The target was the flagellar assembly factor FliW from Micrococcales: MSTLVFEQPMPGLDPHTVYELDAVDGADGVFSLRPSDAPDVRLFVLEAAVYAPEYAPEVERASAEVGLGPGDSPRLLVVATPGESGTSVNLAAPVVVNESEGRAVQAILEGWDLRAPLP

The starting design, a helical minibinder of 79 residues, was: MSEEDEEIREETLIHISIMKAHGLREFMRRAMFIKDEDELDRRIEEFMSRFFKGLSPRLFREVKAEMRRRIEELRRAAQ

This is the structural model for those sequences.
Amino acid sequence: MSTLVFEQPMPGLDPHTVYELDAVDGADGVFSLRPSDAPDVRLFVLEAAVYAPEYAPEVERASAEVGLGPGDSPRLLVVATPGESGTSVNLAAPVVVNESEGRAVQAILEGWDLRAPLP
Amino acid sequence: MSEEDEEIREETLIHISIMKAHGLREFMRRAMFIKDEDELDRRIEEFMSRFFKGLSPRLFREVKAEMRRRIEELRRAAQ
């Protein structure tokens, strides 16, 4: 379990900024993300480096917002929506994480798929 | 369905999706022809163990049950 503090609430999730990130049993790179003060609210997120290794969005502004410099690599998490016919991932709104400080922000990107099928 | 049951269902579907990225469809097409139920169980558990370590006993049972359910759907569709 780790804690992520978002620079501002994610769209649609006001006022939550403090989240607990918990690994899903046995599934490397799969996590639940819950507000610390509202644990009945839950998102699933995937480590992009594991599940979308060629995903290389331009996130320099978001990286700077969480305290990363030009030579630093952010941790990227993407929101996953499980469904009976398959899981989709939101590549248009990655969660950009400064892992060493536990700071996060959700970037909003143009030109990326909001509901990509999990590769 | 309880909140815990909904959470388990969603985790089950995530695990199924991970296996799909690593050849689950081909596995299931071959597995649908296995008639010995004990052999089918062994093959499913072998496939799951390639990707998952340390699943809770409840989640393990639910993922396995979902794989078996999907194999049965393939068997019926082939009739």
């Amino acid at each position: 379990m780790s804690t992520l503090v978002f620079e501002q609430p994610m769209p649609g999730l006001d006022p939550h900024t403090v989240y607990e990130l918990d690994a899903v049993d046995g599934a490397d790179g799969v996590f639940s993300l819950r507000p610390s003060d509202a644990p009945d609210v839950r998102l699933f997120v995937l480590e992009a480096a594991v599940y979308a290794p060629e995903y290389a969005p331009e996130v320099e502004r978001a990286s700077a917002e969480v305290g990363l410099g030009p030579g630093d690599s952010p941790r990227l998490l993407v929101v996953a929506t499980p469904g009976e016919s398959g899981t989709s991932v939101n590549l248009a709104a990655p969660v950009v994480v400064n892992e060493s400080e536990g700071r996060a922000v959700q970037a909003i990107l143009e030109g990326w798929d909001l509901r990509a099928p999990l590769p | 369905m309880s909140e815990e049951d909904e959470e388990i269902r969603e985790e089950t579907l995530i695990h199924i999706s991970i296996m799909k990225a690593h050849g689950l469809r081909e596995f299931m097409r071959r597995a649908m022809f296995i008639k010995d139920e004990d052999e089918l169980d062994r093959r499913i558990e072998e496939f799951m163990s390639r990707f998952f370590k340390g699943l809770s006993p409840r989640l393990f049972r639910e993922v396995k049950a979902e794989m078996r359910r999907r194999i049965e759907e393939l068997r019926r569709a082939a009739q």

The binder's first helix lay across FliW strands bearing Val30, Phe44 and Pro82, with Arg34 and Arg42 nearby. The target's Val24–Ala27 loop and its Gly83–Thr87 stretch flanked this surface, and a binder loop containing Phe52 reached the former. All structures and outcomes described here were computed, and none was measured experimentally. Each mutant was built on and compared with the current lead, initially the starting design.

The first mutant carried H15F. The binder's His15 had hydrogen-bonded to the backbone of target Asp25 and rested against Ala27. Adding H15F was predicted to make binding tighter, and this mutant became the current lead. Phe15 gave up the hydrogen bond but touched target Val24 as well as Ala27, while binder Lys53 gained a backbone hydrogen bond to target Gly26. This loop seemed to suit a nonpolar partner.

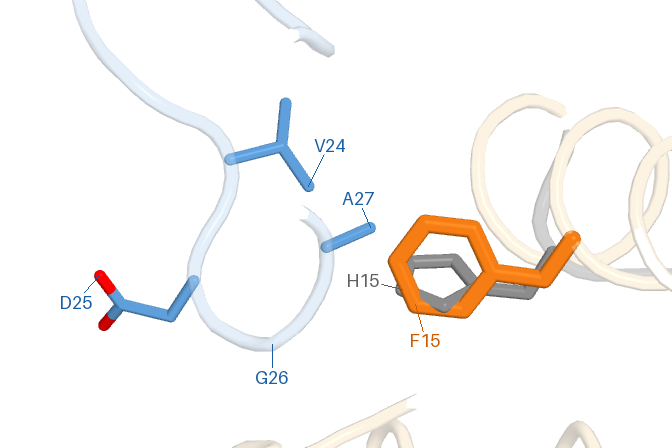
H15F beside target Val24 to Ala27, with the old side chain gray, the new one orange and target residues blue. Dashes in these pictures mark polar contacts in a single prediction; some don't hold up in repeat predictions, and the text doesn't count them.

L13M changed a first-helix leucine that had lain against target Gly83 and Glu84. Predicted affinity following L13M decreased sharply relative to the current lead. The mutant could not be placed reliably on FliW, so its contacts were unknown. Both residues are hydrophobic, which suggested that leucine's branched shape fitted where the longer, more flexible methionine did not.

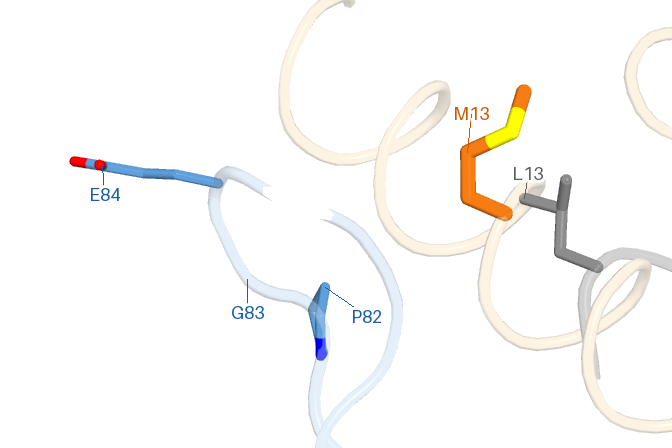
L13M with target Pro82, Gly83 and Glu84.

E6R reversed a charge on the first helix, where Glu6 had made no lasting contact with FliW. Against the current lead, modelled binding was weaker. Arg6 also stayed clear of the target. Elsewhere, binder Glu11 gained a salt bridge to target Arg42 and binder Lys20 lost a hydrogen bond to target Ser85, but these shifts did not clearly explain the decline.

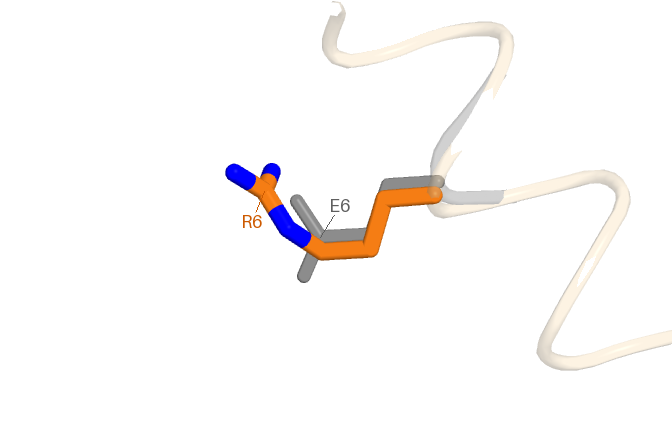
E6R, with no target residue near enough to draw.

E11L/A21G altered the first helix at Glu11, which had leaned on target Val24 and Phe44, and Ala21, which had grazed target Pro119. Adding the pair was expected to make binding much tighter, and both substitutions were carried forward. Leu11 and Gly21 kept the same neighbours, while the backbone of binder Leu13 gained a hydrogen bond to target Thr87. Holding a carboxylate against nonpolar groups costs it favourable contact with water, so leucine plausibly relieved a mismatch, although its contribution was not separated from glycine's.

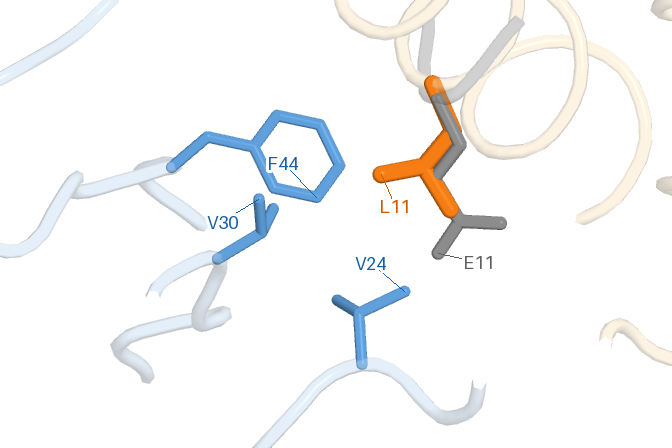
E11L with target Val24, Val30 and Phe44.

L11K/L13E replaced the binder's Leu11, which had touched target Val24 and Phe44, and its Leu13, which had covered target Pro82 to Glu84. Computed affinity fell far below that of the current lead. Lys11 kept the same partners and Glu13 met target Pro82 and Gly86, while binder Arg9 and Arg70 lost their bonds to target Glu84. Placing charges on largely nonpolar surfaces was the likely cost, and either substitution could have dominated.

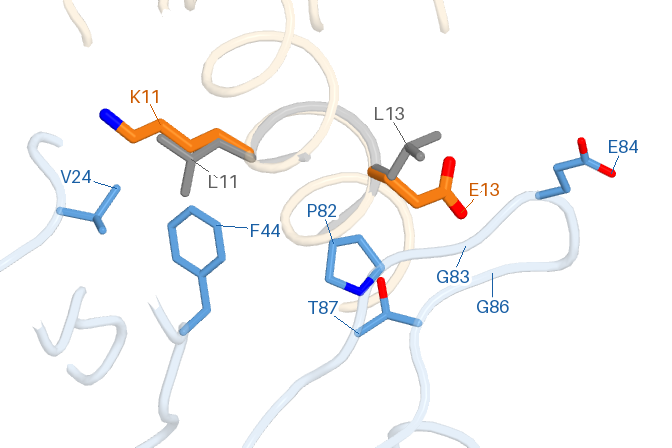
L11K/L13E with target residues including Val24, Phe44, Pro82 and Gly86.

R30E/L55P combined changes in the binder's second helix and its loop. Arg30 had no regular partner on FliW, whereas Leu55 had rested on target Gly26. Compared with the current lead, predicted binding was weaker. Neither new residue engaged the target, and binder Phe52 came away from target Ala27. Proline restricts the backbone and may have reshaped the loop, though this pair alone could not establish that.

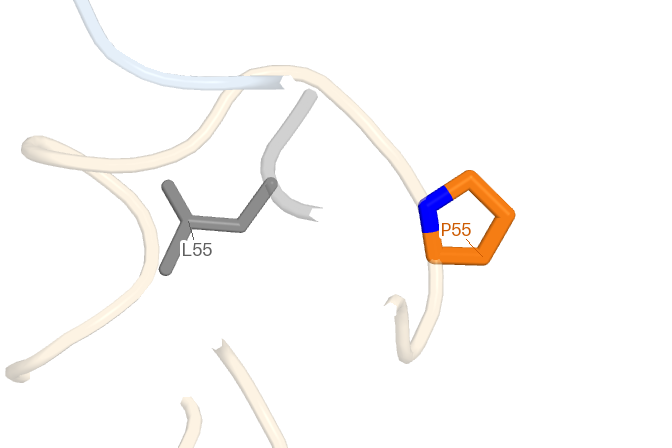
L55P, with the old binder laid onto the new pose and no target residue close enough to draw.

In L11T/K53R, the binder's Leu11 had contacted target Val24 and Phe44, and its Lys53 had bonded backbone to backbone with target Gly26. Adding these substitutions was predicted to make binding much weaker. Arg53 preserved the backbone bond, but Thr11 only brushed the leucine's former partners. Threonine was probably too short and polar for that patch, although an effect of Arg53 could not be excluded.

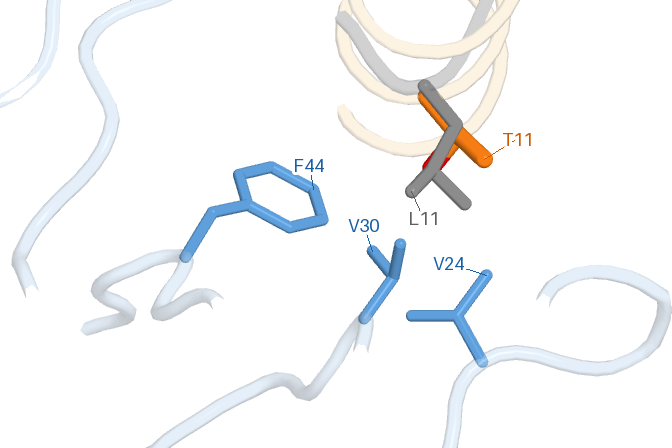
L11T with target Val24, Val30 and Phe44.

R9Y/R30E exchanged the first helix's Arg9, which had formed a salt bridge with target Glu84, and the binder's noncontacting Arg30. Predicted affinity was maintained, and the current lead stayed in place. Tyr9 hydrogen-bonded to the same glutamate, while Glu30 found no partner. The salt bridge appeared replaceable, and the tolerance of R30E here pointed toward proline as the trouble in R30E/L55P.

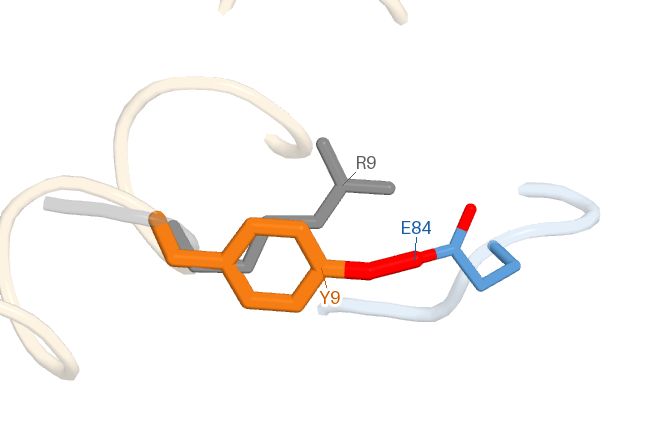
R9Y with target Glu84.

E7L/R9E changed the binder's Glu7, which had paired with target Arg34 and touched Arg42, along with its Arg9, the partner of target Glu84. Against the current lead, modelled binding was far weaker. Leu7 lay against target Arg42 and Phe44, Glu9 made no stable contact, and the salt bridges at both positions were gone. Losing the link to Arg34, bringing an acid near Glu84, or both could have been responsible.

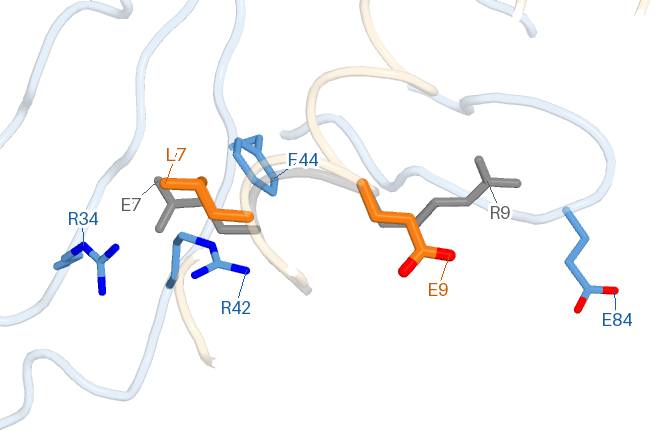
E7L/R9E with target Arg34, Arg42, Phe44 and Glu84.

E10Y replaced a first-helix glutamate that had formed a salt bridge with target Arg42 while lying against Phe44 and Pro82. Adding E10Y was expected to weaken binding. Tyr10 touched the same residues without the charge pairing, and the helix lost some contact with target Thr87. Glutamate probably suited this spot because its methylene groups could meet nonpolar surface while its carboxylate reached the arginine.

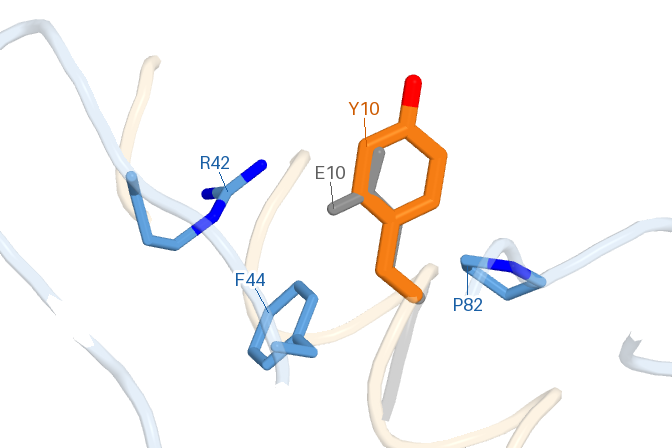
E10Y with target Arg42, Phe44 and Pro82.

R69Y lay in the binder's fourth helix, where Arg69 had only skimmed target Glu84. Computed affinity remained about level with the current lead, and the substitution was not kept. Tyr69 made no persistent contact and the other contacts were unchanged, consistent with a position at the margin of the site.

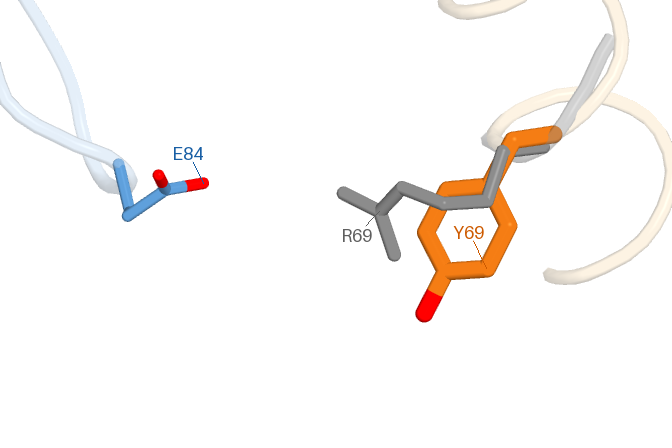
R69Y with target Glu84.

L13I/I18V exchanged aliphatic residues along the first helix. Leu13 had covered target Pro82 to Glu84 and bonded through its backbone to Thr87, while binder Ile18 had touched target Tyr51. Relative to the current lead, predicted binding was much weaker. Val18 still reached the tyrosine, but Ile13 now met target Pro82 and Gly86 and lacked the backbone bond. Isoleucine branches closer to the backbone than leucine, so, as with L13M, shape seemed to matter, though the smaller Val18 may have contributed.

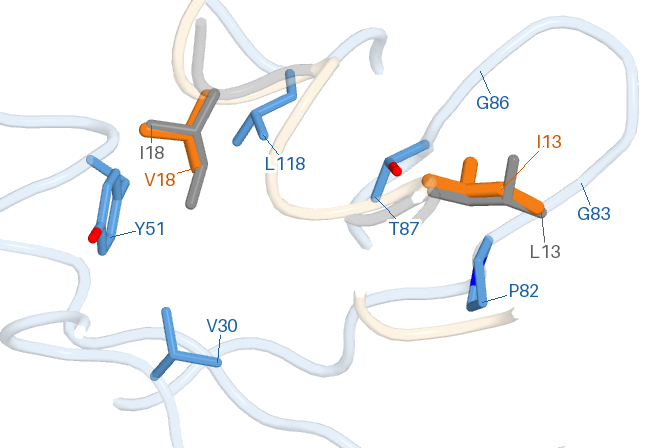
L13I/I18V with target residues including Tyr51, Pro82, Gly86 and Thr87.

F15N/F52Q put amides in place of the binder's Phe15 and Phe52, both of which had rested on target Ala27. Adding the pair was predicted to loosen binding greatly. Asn15 hydrogen-bonded to that alanine's backbone, Gln52 made no lasting contact, and binder Leu13 lost its hold on target Pro82 and Thr87. The new hydrogen bond apparently could not make up for the nonpolar cover removed from the target loop.

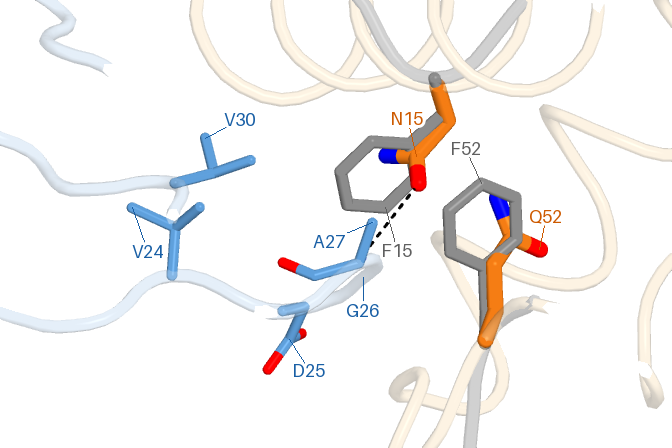
F15N/F52Q with target Val24 to Ala27 and Val30.

K20T/F52S changed the first helix's Lys20, which had just reached target Ser85, and the binder loop's Phe52, which had met target Ala27. Modelled affinity decreased from that of the current lead. Thr20 was out of contact, Ser52 only grazed target Gly26, and binder Lys53 lost its backbone bond to that glycine. The phenylalanine may have helped hold the loops together, though it was not changed alone.

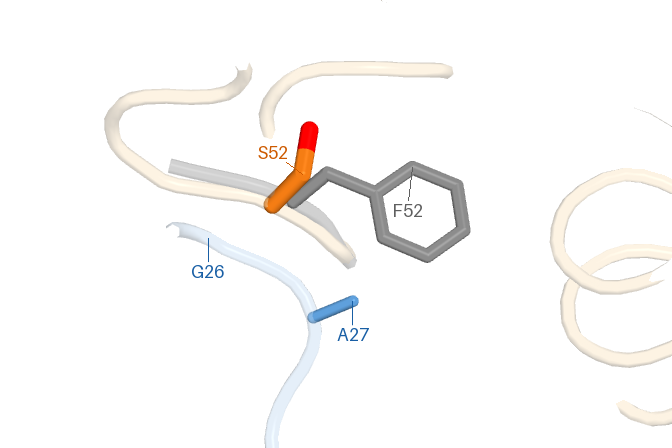
F52S with target Gly26 and Ala27.

F15L/K20E replaced the binder's Phe15, which had sat against target Ala27, and its Lys20, at the edge of target Ser85. Against the current lead, predicted binding was stronger, and this mutant took its place. Leu15 kept the alanine contact, Glu20 had no steady partner, and binder Glu7 gained contact with target Phe44. Hydrogen bonds from binder Leu13 to target Thr87 and from binder Arg70 to target Glu84 disappeared, so neither seemed essential. Leucine may have fitted better, or the charge reversal may have helped; the contacts did not settle which.

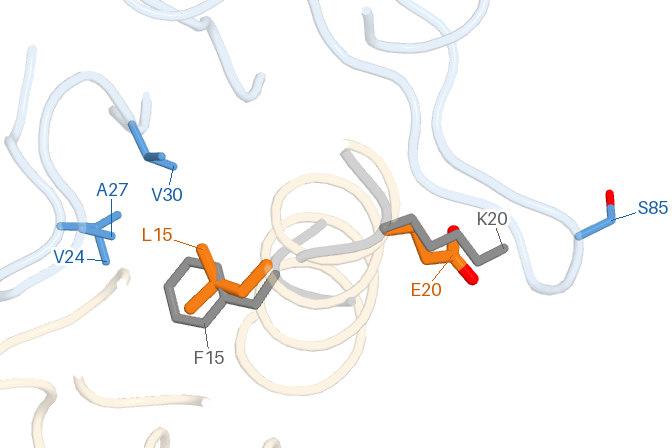
F15L/K20E with target Val24, Ala27, Val30 and Ser85.

R9L/F52D altered the binder's Arg9, which had paired with target Glu84, and its Phe52, which had touched target Ala27. Adding these substitutions was expected to make binding weaker. Leu9 did not engage FliW, Asp52 merely brushed target Gly26, and binder Leu15 lost contact with target Ala27. Because tyrosine had been tolerated at position 9, removal of the ring at 52 was the likelier cause.

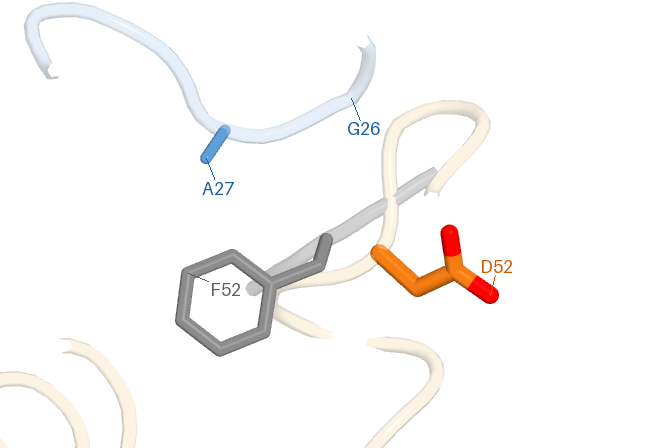
F52D with target Gly26 and Ala27.

R9I changed only the binder's Arg9, the salt-bridge partner of target Glu84. Predicted affinity was essentially maintained, and the current lead was retained. Ile9 made no stable contact, while binder Glu3 came to touch target Asp40. The salt bridge thus appeared to add little, perhaps because exposed charges are already well satisfied by water.

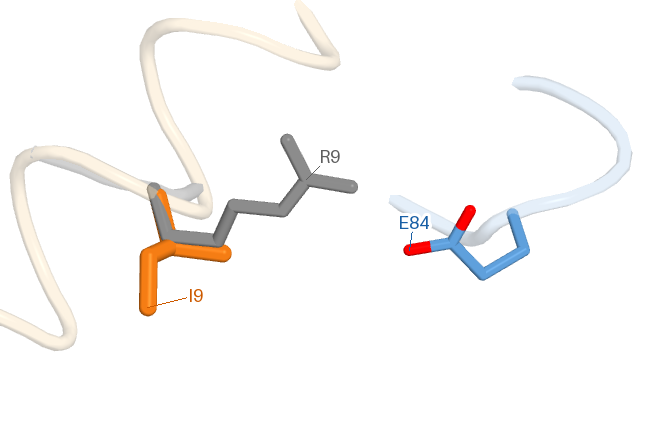
R9I with target Glu84.

The best design overall carried E11L/H15L/K20E/A21G and was predicted to bind far more strongly than the start, with a confidently modelled interface. Its sequence was: MSEEDEEIRELTLILISIMEGHGLREFMRRAMFIKDEDELDRRIEEFMSRFFKGLSPRLFREVKAEMRRRIEELRRAAQ

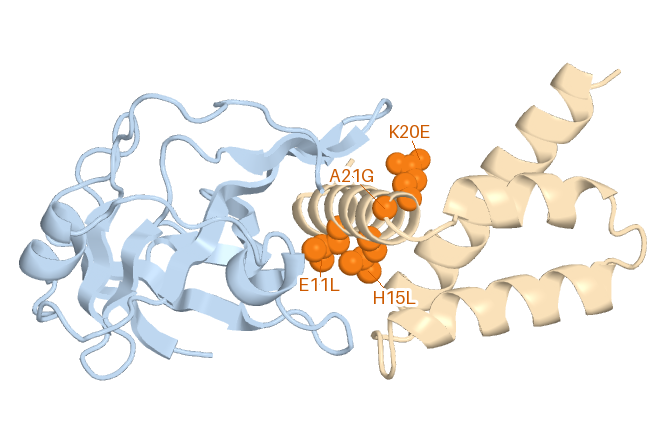
The final complex, with FliW pale blue, the binder pale orange and the side chains that differ from the start as orange spheres.

Taken together, the predictions favoured a first helix with a nonpolar face edged by polar contacts. Binder Leu11 covered target Val24 and Phe44, Leu13 lay on target Pro82 and Gly83, and Leu15 joined the loop's Phe52 against target Ala27. Glutamate was preferred at binder position 10, opposite target Arg42, and probably at 7, opposite target Arg34. The binder's Ile14 met target Phe44 and Pro82, its Ser17 bonded to target Thr87, and its Ile18 touched target Tyr51, although none of these was varied alone. Binder positions 9 and 69 allowed more freedom.

The predictions argued against replacing the binder's Leu13, even with similar hydrophobic residues, and against tyrosine at 10 or arginine at 6. With less certainty, since the substitutions came in pairs, they also disfavoured charged or small polar residues at 11, polar residues at 15 and 52, an acid at 9 and proline at 55.